How does a small protein grip a surface that is part grease and part charge? Our target, an acetyltransferase from Labilithrix luteola, offers strands carrying hydrophobic side chains, beside loops and edges rich in acids and arginines. A binder has to cover the former without stranding the latter away from water. All the structures and outcomes here are model predictions, untested by experiment.

The target sequence: MLRDCDAVGEGVLLVGRPQITNGGRIEIGDGFAMSASPVRSHFEARSGGRIVVGNNVRISYGASVFAHELIEIGDNTVVGPMAMLLDVDFHEVKSRETMGEPRPIRIGKNVHIGAGVVILRGAVIGDGAHIAANSVVGRAVPPGARAAGVPARPLAPSP

The starting design, an 87-residue minibinder: MKKSKSSKLQKKLADYLLREFRKEFKNFNIRVKYYENDDDVLYVKIQIGQNIVVFKIYSDGDIKLALNKKDEELYDKIFKFYEDFVK

Structure prediction before any mutation:
Amino acid sequence: MLRDCDAVGEGVLLVGRPQITNGGRIEIGDGFAMSASPVRSHFEARSGGRIVVGNNVRISYGASVFAHELIEIGDNTVVGPMAMLLDVDFHEVKSRETMGEPRPIRIGKNVHIGAGVVILRGAVIGDGAHIAANSVVGRAVPPGARAAGVPARPLAPSP
Amino acid sequence: MKKSKSSKLQKKLADYLLREFRKEFKNFNIRVKYYENDDDVLYVKIQIGQNIVVFKIYSDGDIKLALNKKDEELYDKIFKFYEDFVK
């Protein structure tokens, strides 16, 4: 049971002890799976932040989802091991400068996020997209696209 | 023009950043990836221990950081490096 979440659906499967830090709002649909073995996965919503997870979403071990504003993960999406989703940038805070403005991360339905993928503030990943391992997504990825690289770009169709 | 030579200056800054980063963290196994930008942002992704660091280097020389907290001691050291580098 994910007691620190604001809403959790039926049919949850947890492996190990995922870390949940809810200073904002975390809502999770039905059929959610989250693994913390061999490396703990982590959801963190800061004050004012929201994490919204659809149905049948799977979060692999070591994945981190840190929301300062909003991170949405659509139905049937798989987040690979050691992935990092962070909706804000950090910059110099010792002057009058503030933290970078957060921008929502919106991940559609039926998305495959590979191992070690980084998804950064403002990223929009369309339904059915496939993000290759170790990529960095800083921009939009079209629905159904396969994308790879740093930054991730849609790959040309196979011959 | 989106193909301007401002990326040349970003690449020089990225190379300098990487040299300093490698010196500071010489005792770690580091994997580094970055590509020449086709926009005003050049990304430098570094895998070090359980931490992932992304430096975003802008055409005006501004640098922003995205960093996870897996190893908190290493997190603090990387953040300190960043603060010292950008001052």
């Amino acid at each position: 049971m994910l007691r620190d979440c604001d809403a959790v659906g039926e049919g949850v499967l947890l492996v190990g002890r995922p870390q949940i830090t809810n200073g904002g709002r975390i809502e999770i649909g039905d059929g959610f799976a989250m693994s913390a073995s061999p490396v703990r996965s982590h959801f963190e919503a800061r004050s004012g932040g929201r994490i919204v997870v659809g149905n049948n979403v799977r979060i692999s071990y070591g994945a981190s989802v840190f929301a300062h504003e909003l991170i949405e993960i659509g139905d049937n999406t798989v987040v690979g091991p050691m992935a990092m989703l962070l909706d804000v940038d950090f910059h110099e805070v010792k002057s009058r400068e503030t933290m970078g403005e957060p921008r929502p991360i919106r991940i559609g339905k039926n998305v495959h996020i590979g191992a070690g993928v980084v998804i950064l503030r403002g990223a929009v990943i369309g339904d059915g997209a496939h993000i290759a391992a170790n990529s960095v997504v800083g921009r939009a990825v079209p629905p159904g696209a396969r994308a790879a690289g740093v930054p991730a770009r849609p790959l040309a169709p196979s011959p | 023009m989106k193909k301007s030579k401002s990326s040349k200056l970003q690449k020089k800054l990225a190379d300098y950043l990487l040299r300093e980063f490698r010196k500071e963290f010489k005792n770690f196994n580091i994997r580094v990836k970055y590509y020449e930008n086709d926009d005003d942002v050049l990304y430098v992704k570094i895998q070090i221990g359980q931490n992932i660091v992304v430096f975003k280097i802008y055409s005006d020389g501004d640098i922003k950081l995205a960093l996870n907290k897996k190893d908190e001691e290493l997190y603090d050291k990387i953040f300190k490096f960043y603060e010292d580098f950008v001052k």

The binder presents a four-stranded sheet and its second helix to the site. Each trial applies a pair of mutations to the current lead, initially this starting design. Mutated positions always belong to the binder.

We begin with two loop mutations, Asp39 to Glu and Asn68 to Tyr. The aspartate forms a salt bridge with the target's Arg139, and the asparagine rests on its Met84. The variant is predicted to bind more weakly. Glu39 keeps the bridge, while Tyr68 spreads over the target's His42, Ser64, Phe66 and Met84. Covering more surface is apparently not enough, though either change could be responsible.

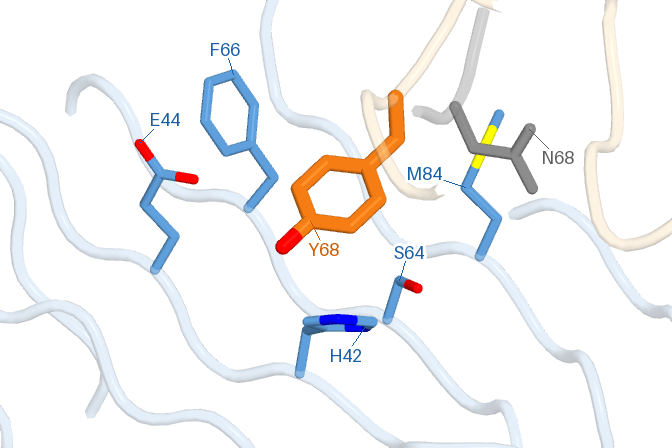
Asn68 to Tyr, with the old side chain in gray, the new one in orange, and target residues including His42, Ser64, Phe66 and Met84 in blue. In every panel, a dashed line is a polar contact in that particular model; the text goes by what most predictions agree on, which may be fewer bonds.

Next come Lys45 to Met and Leu65 to Asn. Lys45, on strand 2, hydrogen-bonds to the backbone of the target's Gly116 and Asn134 and lies against its Val136 and Val150. Leu65, on strand 4, pairs backbone to backbone with the target's Phe90. The modelled interface deteriorates sharply, leaving no reliable pose. Methionine cannot donate lysine's hydrogen bonds, a plausible cause, although asparagine may also unsettle the strand.

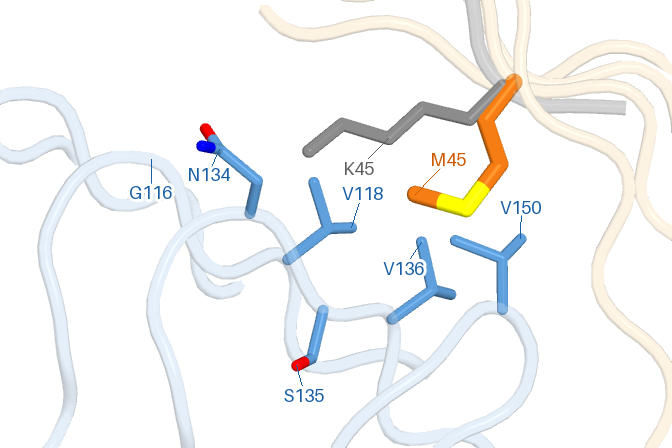
Lys45 to Met, overlaid on the earlier pose, near target residues Gly116, Asn134, Val136 and Val150.

Now take Gln47 to His, on strand 2, and Glu83 to Ile, on helix 2. The glutamine has no stable contact, and the glutamate grazes the target's Val93 and Lys94. Predicted binding weakens. His47 only brushes the target's Asn134 and Ile83 its Glu92, so the contacts offer little explanation.

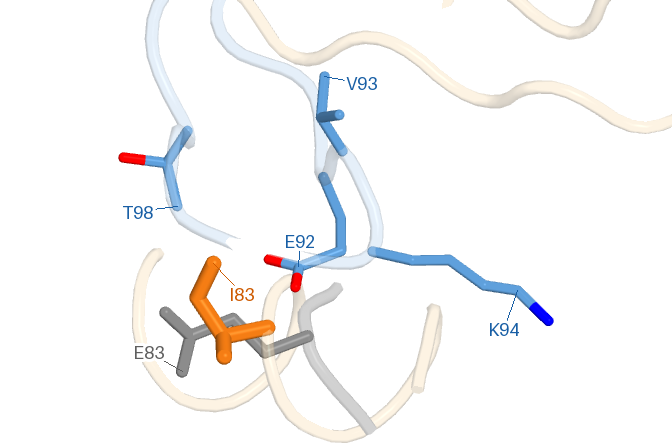
Glu83 to Ile, beside target residues Glu92, Val93 and Lys94.

The following trial combines Arg31 to Leu, on strand 1, with Leu67 to Phe, in a loop. Arg31 makes no lasting contact, and Leu67 lightly touches the target's Met84 and Leu86. The modelled interface improves, and this variant becomes the current lead, with both mutations carried forward.

Leu31 stays clear of the target, while Phe67 skims the same hydrophobic patch plus the target's Phe90. Elsewhere, binder Ile52 settles on the target's Gly116, and binder Asn68 engages its Ser64 and Phe66, as binder Lys70 gives up hydrogen bonds. The gain may come from reseating these neighbours, but we cannot assign it to either mutation.

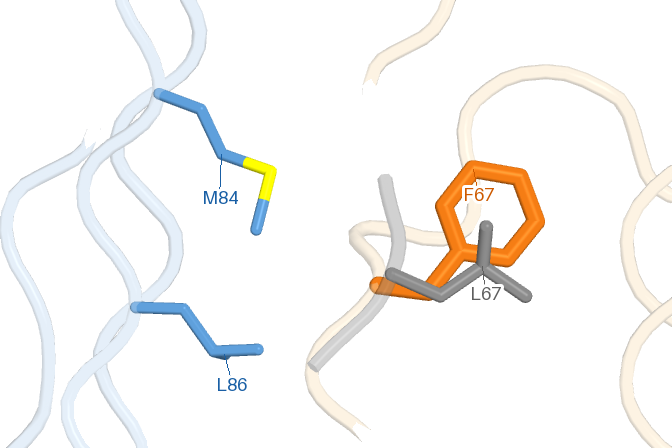
Leu67 to Phe, beside target residues Met84 and Leu86.

We then try Asp39 to Glu with Glu83 to Lys. Asp39 bridges to the target's Arg139, and Glu83 skirts its Val93 and Ser95. This design is predicted to bind much more weakly. The bridge survives, but Lys83 finds no steady partner, and binder Asn68 loses a hydrogen bond to the backbone of the target's Leu85. Glu39 has now appeared in two setbacks, so its extra length may shift the binder unfavourably.

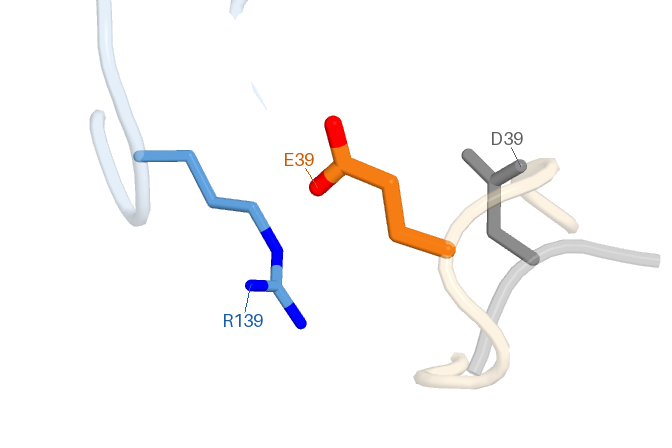
Asp39 to Glu, with the old binder overlaid on the new pose, beside the target's Arg139.

Consider Asn37 to Asp and Lys69 to Arg, both in loops. Asn37 lightly contacts the target's Pro151 and Arg153, and Lys69 its Phe66. Here the modelled interface deteriorates. Asp37 gains no salt bridge, while Arg69 sits near the target's Arg46, where like charges may repel. The hydrogen bond from binder Asn68 to the target's Leu85 is again lost.

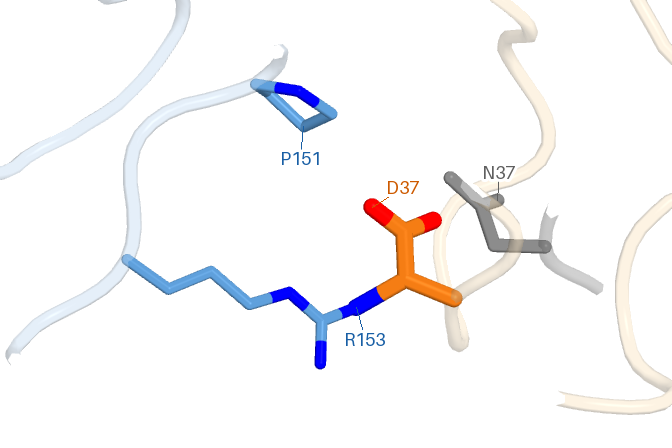
Asn37 to Asp, beside target residues Pro151 and Arg153.

Another trial pairs Lys69 to Pro with Glu83 to Arg, replacing residues that just reach the target's Phe66 and its Val93 and Ser95, respectively. The prediction is weaker binding. Arg83 lies against the target's Arg96 and forms a salt bridge with its Glu97, but Pro69 has no steady contact, and binder Ile52, Lys56 and Asn68 each lose an interaction. Proline's rigid backbone may distort the loop.

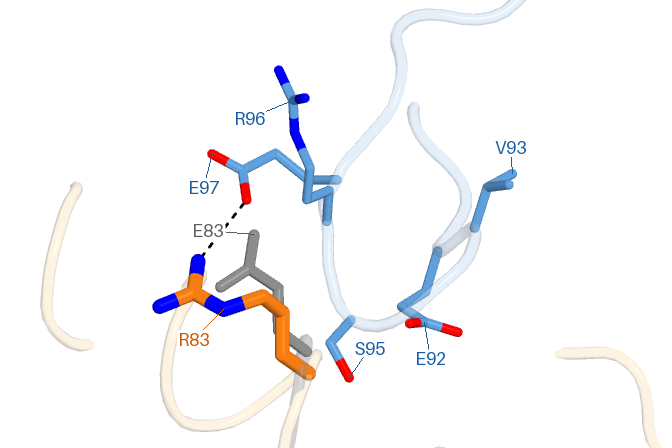
Glu83 to Arg, near target residues Glu92, Arg96 and Glu97.

What about Tyr35 to Thr and Leu65 to Ile? Tyr35, on strand 1, covers the target's Gly149 and Val150, while Leu65 both hydrogen-bonds to and leans on its Phe90. The modelled interface is essentially unchanged, and we keep the current lead. Ile65 preserves both interactions, and Thr35 merely grazes the target's Val150 and Pro151. The aromatic ring seems dispensable, at least in this pairing.

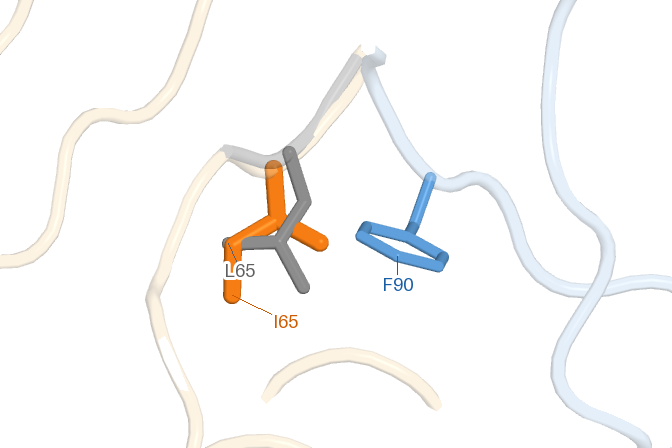
Leu65 to Ile, beside the target's Phe90.

Turn to Val54 to Ala and Ala66 to Arg, on strands 3 and 4. The valine sits on the target's Val118, and the alanine lies just within reach of its Met84, Leu86, Asp89 and Leu120. Predicted binding is far weaker, with no dependable placement of the binder. Trimming the valine probably leaves a gap, while arginine would push bulk and charge into a largely hydrophobic space. Either could suffice.

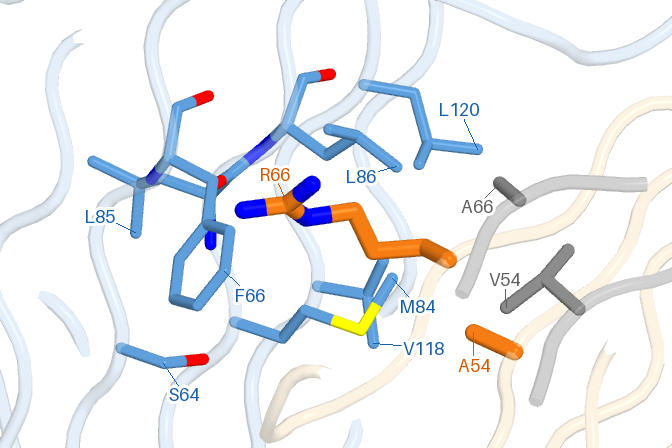
Ala66 to Arg and Val54 to Ala, overlaid on the earlier pose, near target residues Met84, Leu86, Val118 and Leu120.

Next are Asn37 to Trp and Glu83 to Trp. The original residues make only glancing contacts, Asn37 with the target's Pro151 and Arg153, and Glu83 with its Val93 and Ser95. The modelled interface deteriorates badly. Trp37 hydrogen-bonds through its backbone to the target's Arg153, and Trp83 lies across its Glu92, Ser95 and Arg96, yet binder Lys64, Asn68 and Lys70 all lose contacts. Large rings at these polar margins may lever the binder out of position.

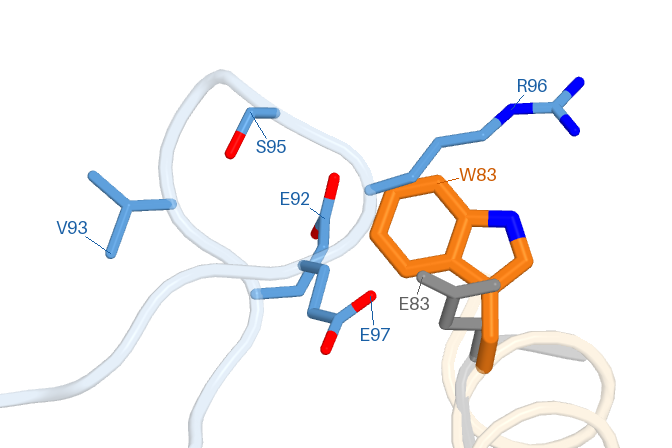
Glu83 to Trp, near target residues Glu92, Ser95 and Arg96.

Now we make Lys64 to Ser and Glu83 to Lys. Lys64, on strand 4, rests against the target's Asp89 and His91, while Glu83 brushes its Val93 and Ser95. The variant is predicted to bind about as tightly as the current lead, which stays. Ser64 hydrogen-bonds to the target's Asp89 and Lys83 bridges to its Glu92, but binder Lys56 stops packing against that aspartate. Gains and losses may cancel. Since Lys83 is tolerated here, suspicion for its earlier setback falls further on Glu39.

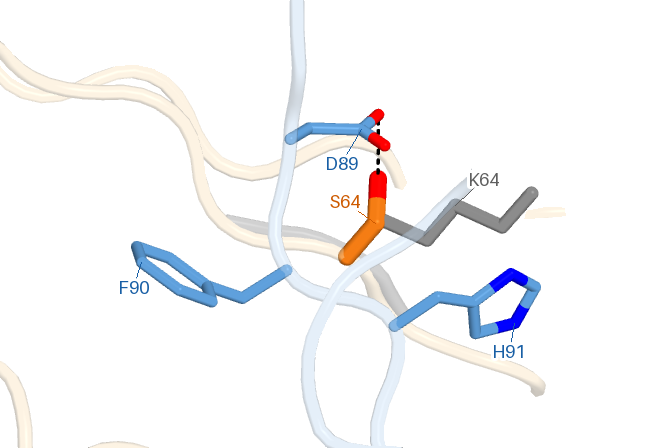
Lys64 to Ser, beside target residues Asp89, Phe90 and His91.

Then come Lys3 to Arg and Glu83 to Arg. Lys3, near the binder's amino terminus, has no steady contact, and Glu83 again only skims the target's Val93 and Ser95. This design is predicted to bind more tightly, and both mutations pass into the current lead.

Arg3 remains off the interface, while Arg83 nestles against the target's Glu92 and Ser95. The target's Glu97 gains a salt bridge from binder Lys69 and a hydrogen bond from binder Tyr75, though some packing is lost elsewhere. Swapping an acid for a base plausibly suits this glutamate-bearing stretch. Arg83 is not tested alone, however, and its earlier pairing with Pro69 suggests that it depends on its surroundings.

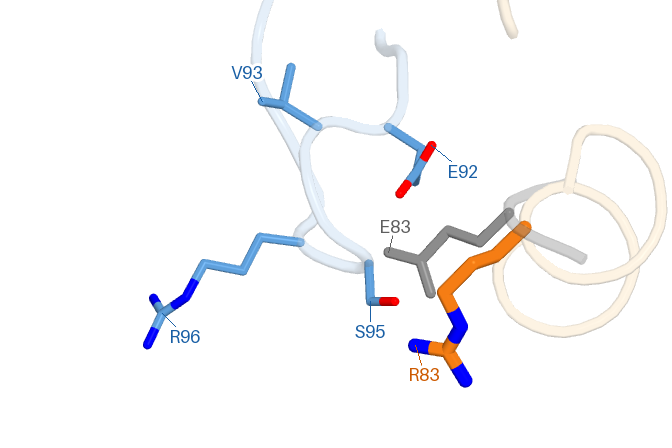
Glu83 to Arg, near target residues Glu92, Val93, Ser95 and Arg96.

From there we try Ala66 to Val and Phe79 to Met. Ala66 still sits lightly by the target's Met84, Leu86, Asp89 and Leu120. Phe79, on helix 2, now lies against its His91, Glu92, Arg96 and Glu97. The modelled interface deteriorates. Val66 meets the target's Leu120 and Met79 its Phe90, but the salt bridge and hydrogen bond to its Glu97 disappear. The flat ring may have supported that arrangement, or valine may crowd the sheet.

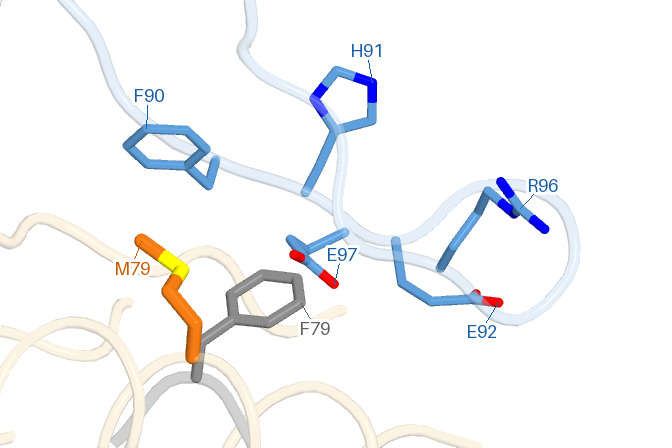
Phe79 to Met, among target residues Phe90, His91, Glu92, Arg96 and Glu97.

We also combine Asn37 to Asp with Lys64 to Ser. In the current lead, Asn37 rests on the target's Pro151 and Lys64 on its Asp89. Weaker binding is predicted. Ser64 hydrogen-bonds to that aspartate, but Asp37 only grazes the target's Arg153, and the bonds to its Glu97 are lost. Asp37 is the likelier cause, having featured in another setback, although Ser64 was tolerated only in an earlier lead.

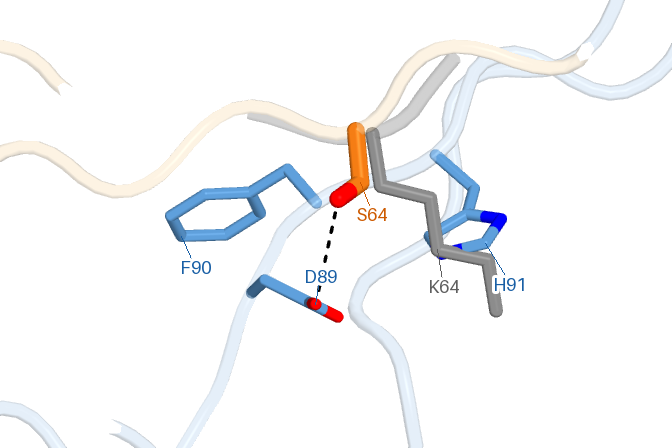
Lys64 to Ser, with the target's Asp89, Phe90 and His91 alongside.

Consider Leu65 to Tyr and Phe67 to Trp. Leu65 makes the backbone hydrogen bond to the target's Phe90, and Phe67 lightly touches its Leu86 and Phe90. The modelled interface deteriorates severely, and no convincing pose emerges. Enlarging both side chains probably crowds this edge and disrupts the backbone pairing.

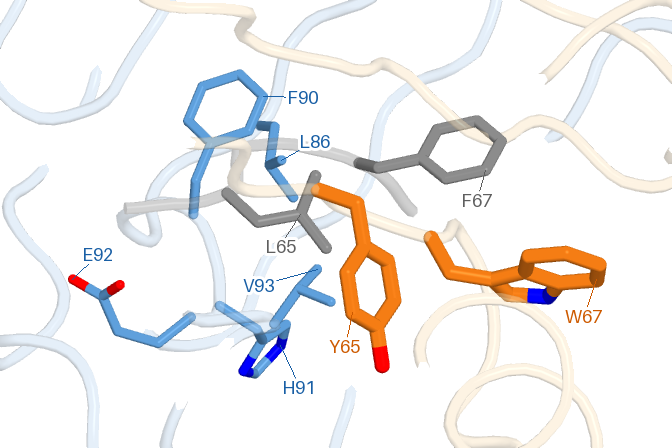
Leu65 to Tyr and Phe67 to Trp, near target residues Leu86, Phe90 and His91.

Another pairing is Lys45 to Tyr with Leu65 to Ile. Lys45 reaches past the target's Val118 and Val136 to bond with the backbone of its Gly116 and Asn134, while Leu65 pairs with its Phe90. The variant is predicted to bind far more weakly and has no reliable pose. Because Ile65 was tolerated earlier, tyrosine is the main suspect. Like methionine, it lacks the charged amine that probably anchors this position.

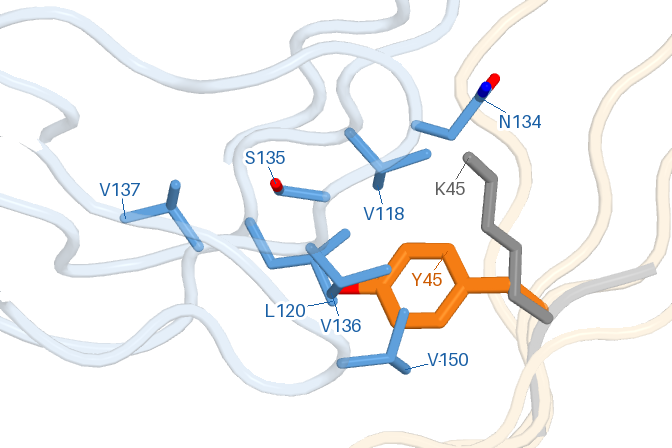
Lys45 to Tyr, overlaid on the earlier pose, near target residues Val118, Asn134 and Val136.

Now take Lys33 to Leu and Glu36 to Lys. Lys33, on strand 1, lies against the target's Val150, and Glu36, in the adjoining loop, brushes its Arg153. Predicted binding weakens greatly, and the binder cannot be placed with confidence. Lys36 would bring positive charge toward that arginine, and branched leucine may fit less well than a flexible lysine, but these remain guesses.

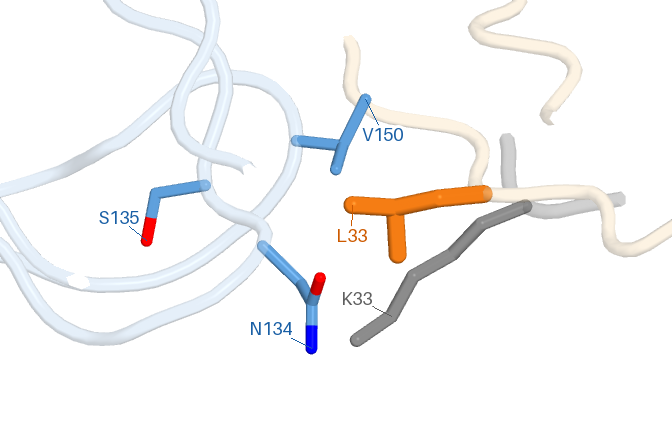
Lys33 to Leu, overlaid on the earlier pose, near target residues Asn134, Ser135 and Val150.

The best design overall therefore carries Lys3 to Arg, Arg31 to Leu, Leu67 to Phe and Glu83 to Arg. Its interface is modelled with confidence, and it is predicted to bind much more tightly than the starting design.

Its sequence: MKRSKSSKLQKKLADYLLREFRKEFKNFNILVKYYENDDDVLYVKIQIGQNIVVFKIYSDGDIKLAFNKKDEELYDKIFKFYRDFVK

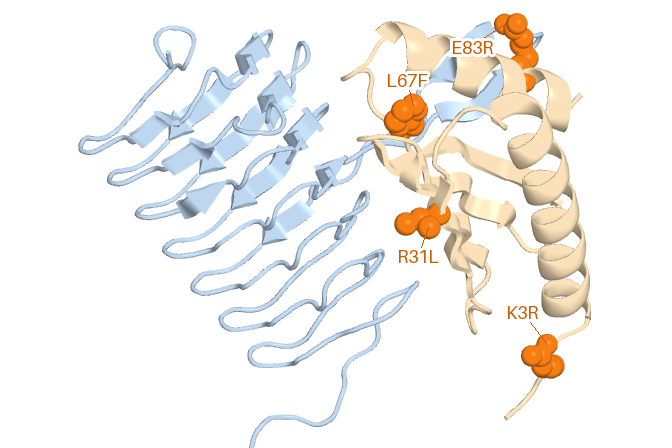
The final complex, with the target in pale blue, the binder in pale orange, and side chains that differ from the start as orange spheres.

So what does this target want? Bearing in mind that every mutation came with a partner, the predictions favor a lysine at binder position 45, bonding to the backbone of the target's Gly116 and Asn134. Around it, binder Tyr43, Ile52 and Val54 cover hydrophobic surface at the target's Val118, Leu120 and Val136. They favor leucine or isoleucine at binder position 65, pairing with the target's Phe90, followed by a small alanine and a phenylalanine.

Toward the margins, they favor keeping binder Lys33, Asn37, and Asp39 with its bridge to the target's Arg139. The target's stretch from His91 to Glu97 is best met by binder Lys69, Tyr75, Phe79 and Arg83. They argue against replacing the anchoring lysine, forcing bulk into binder positions 65 to 67, adding tryptophans at the polar rim, or placing like charges together. A new contact appears to help most when the binder can make it without surrendering its existing grip.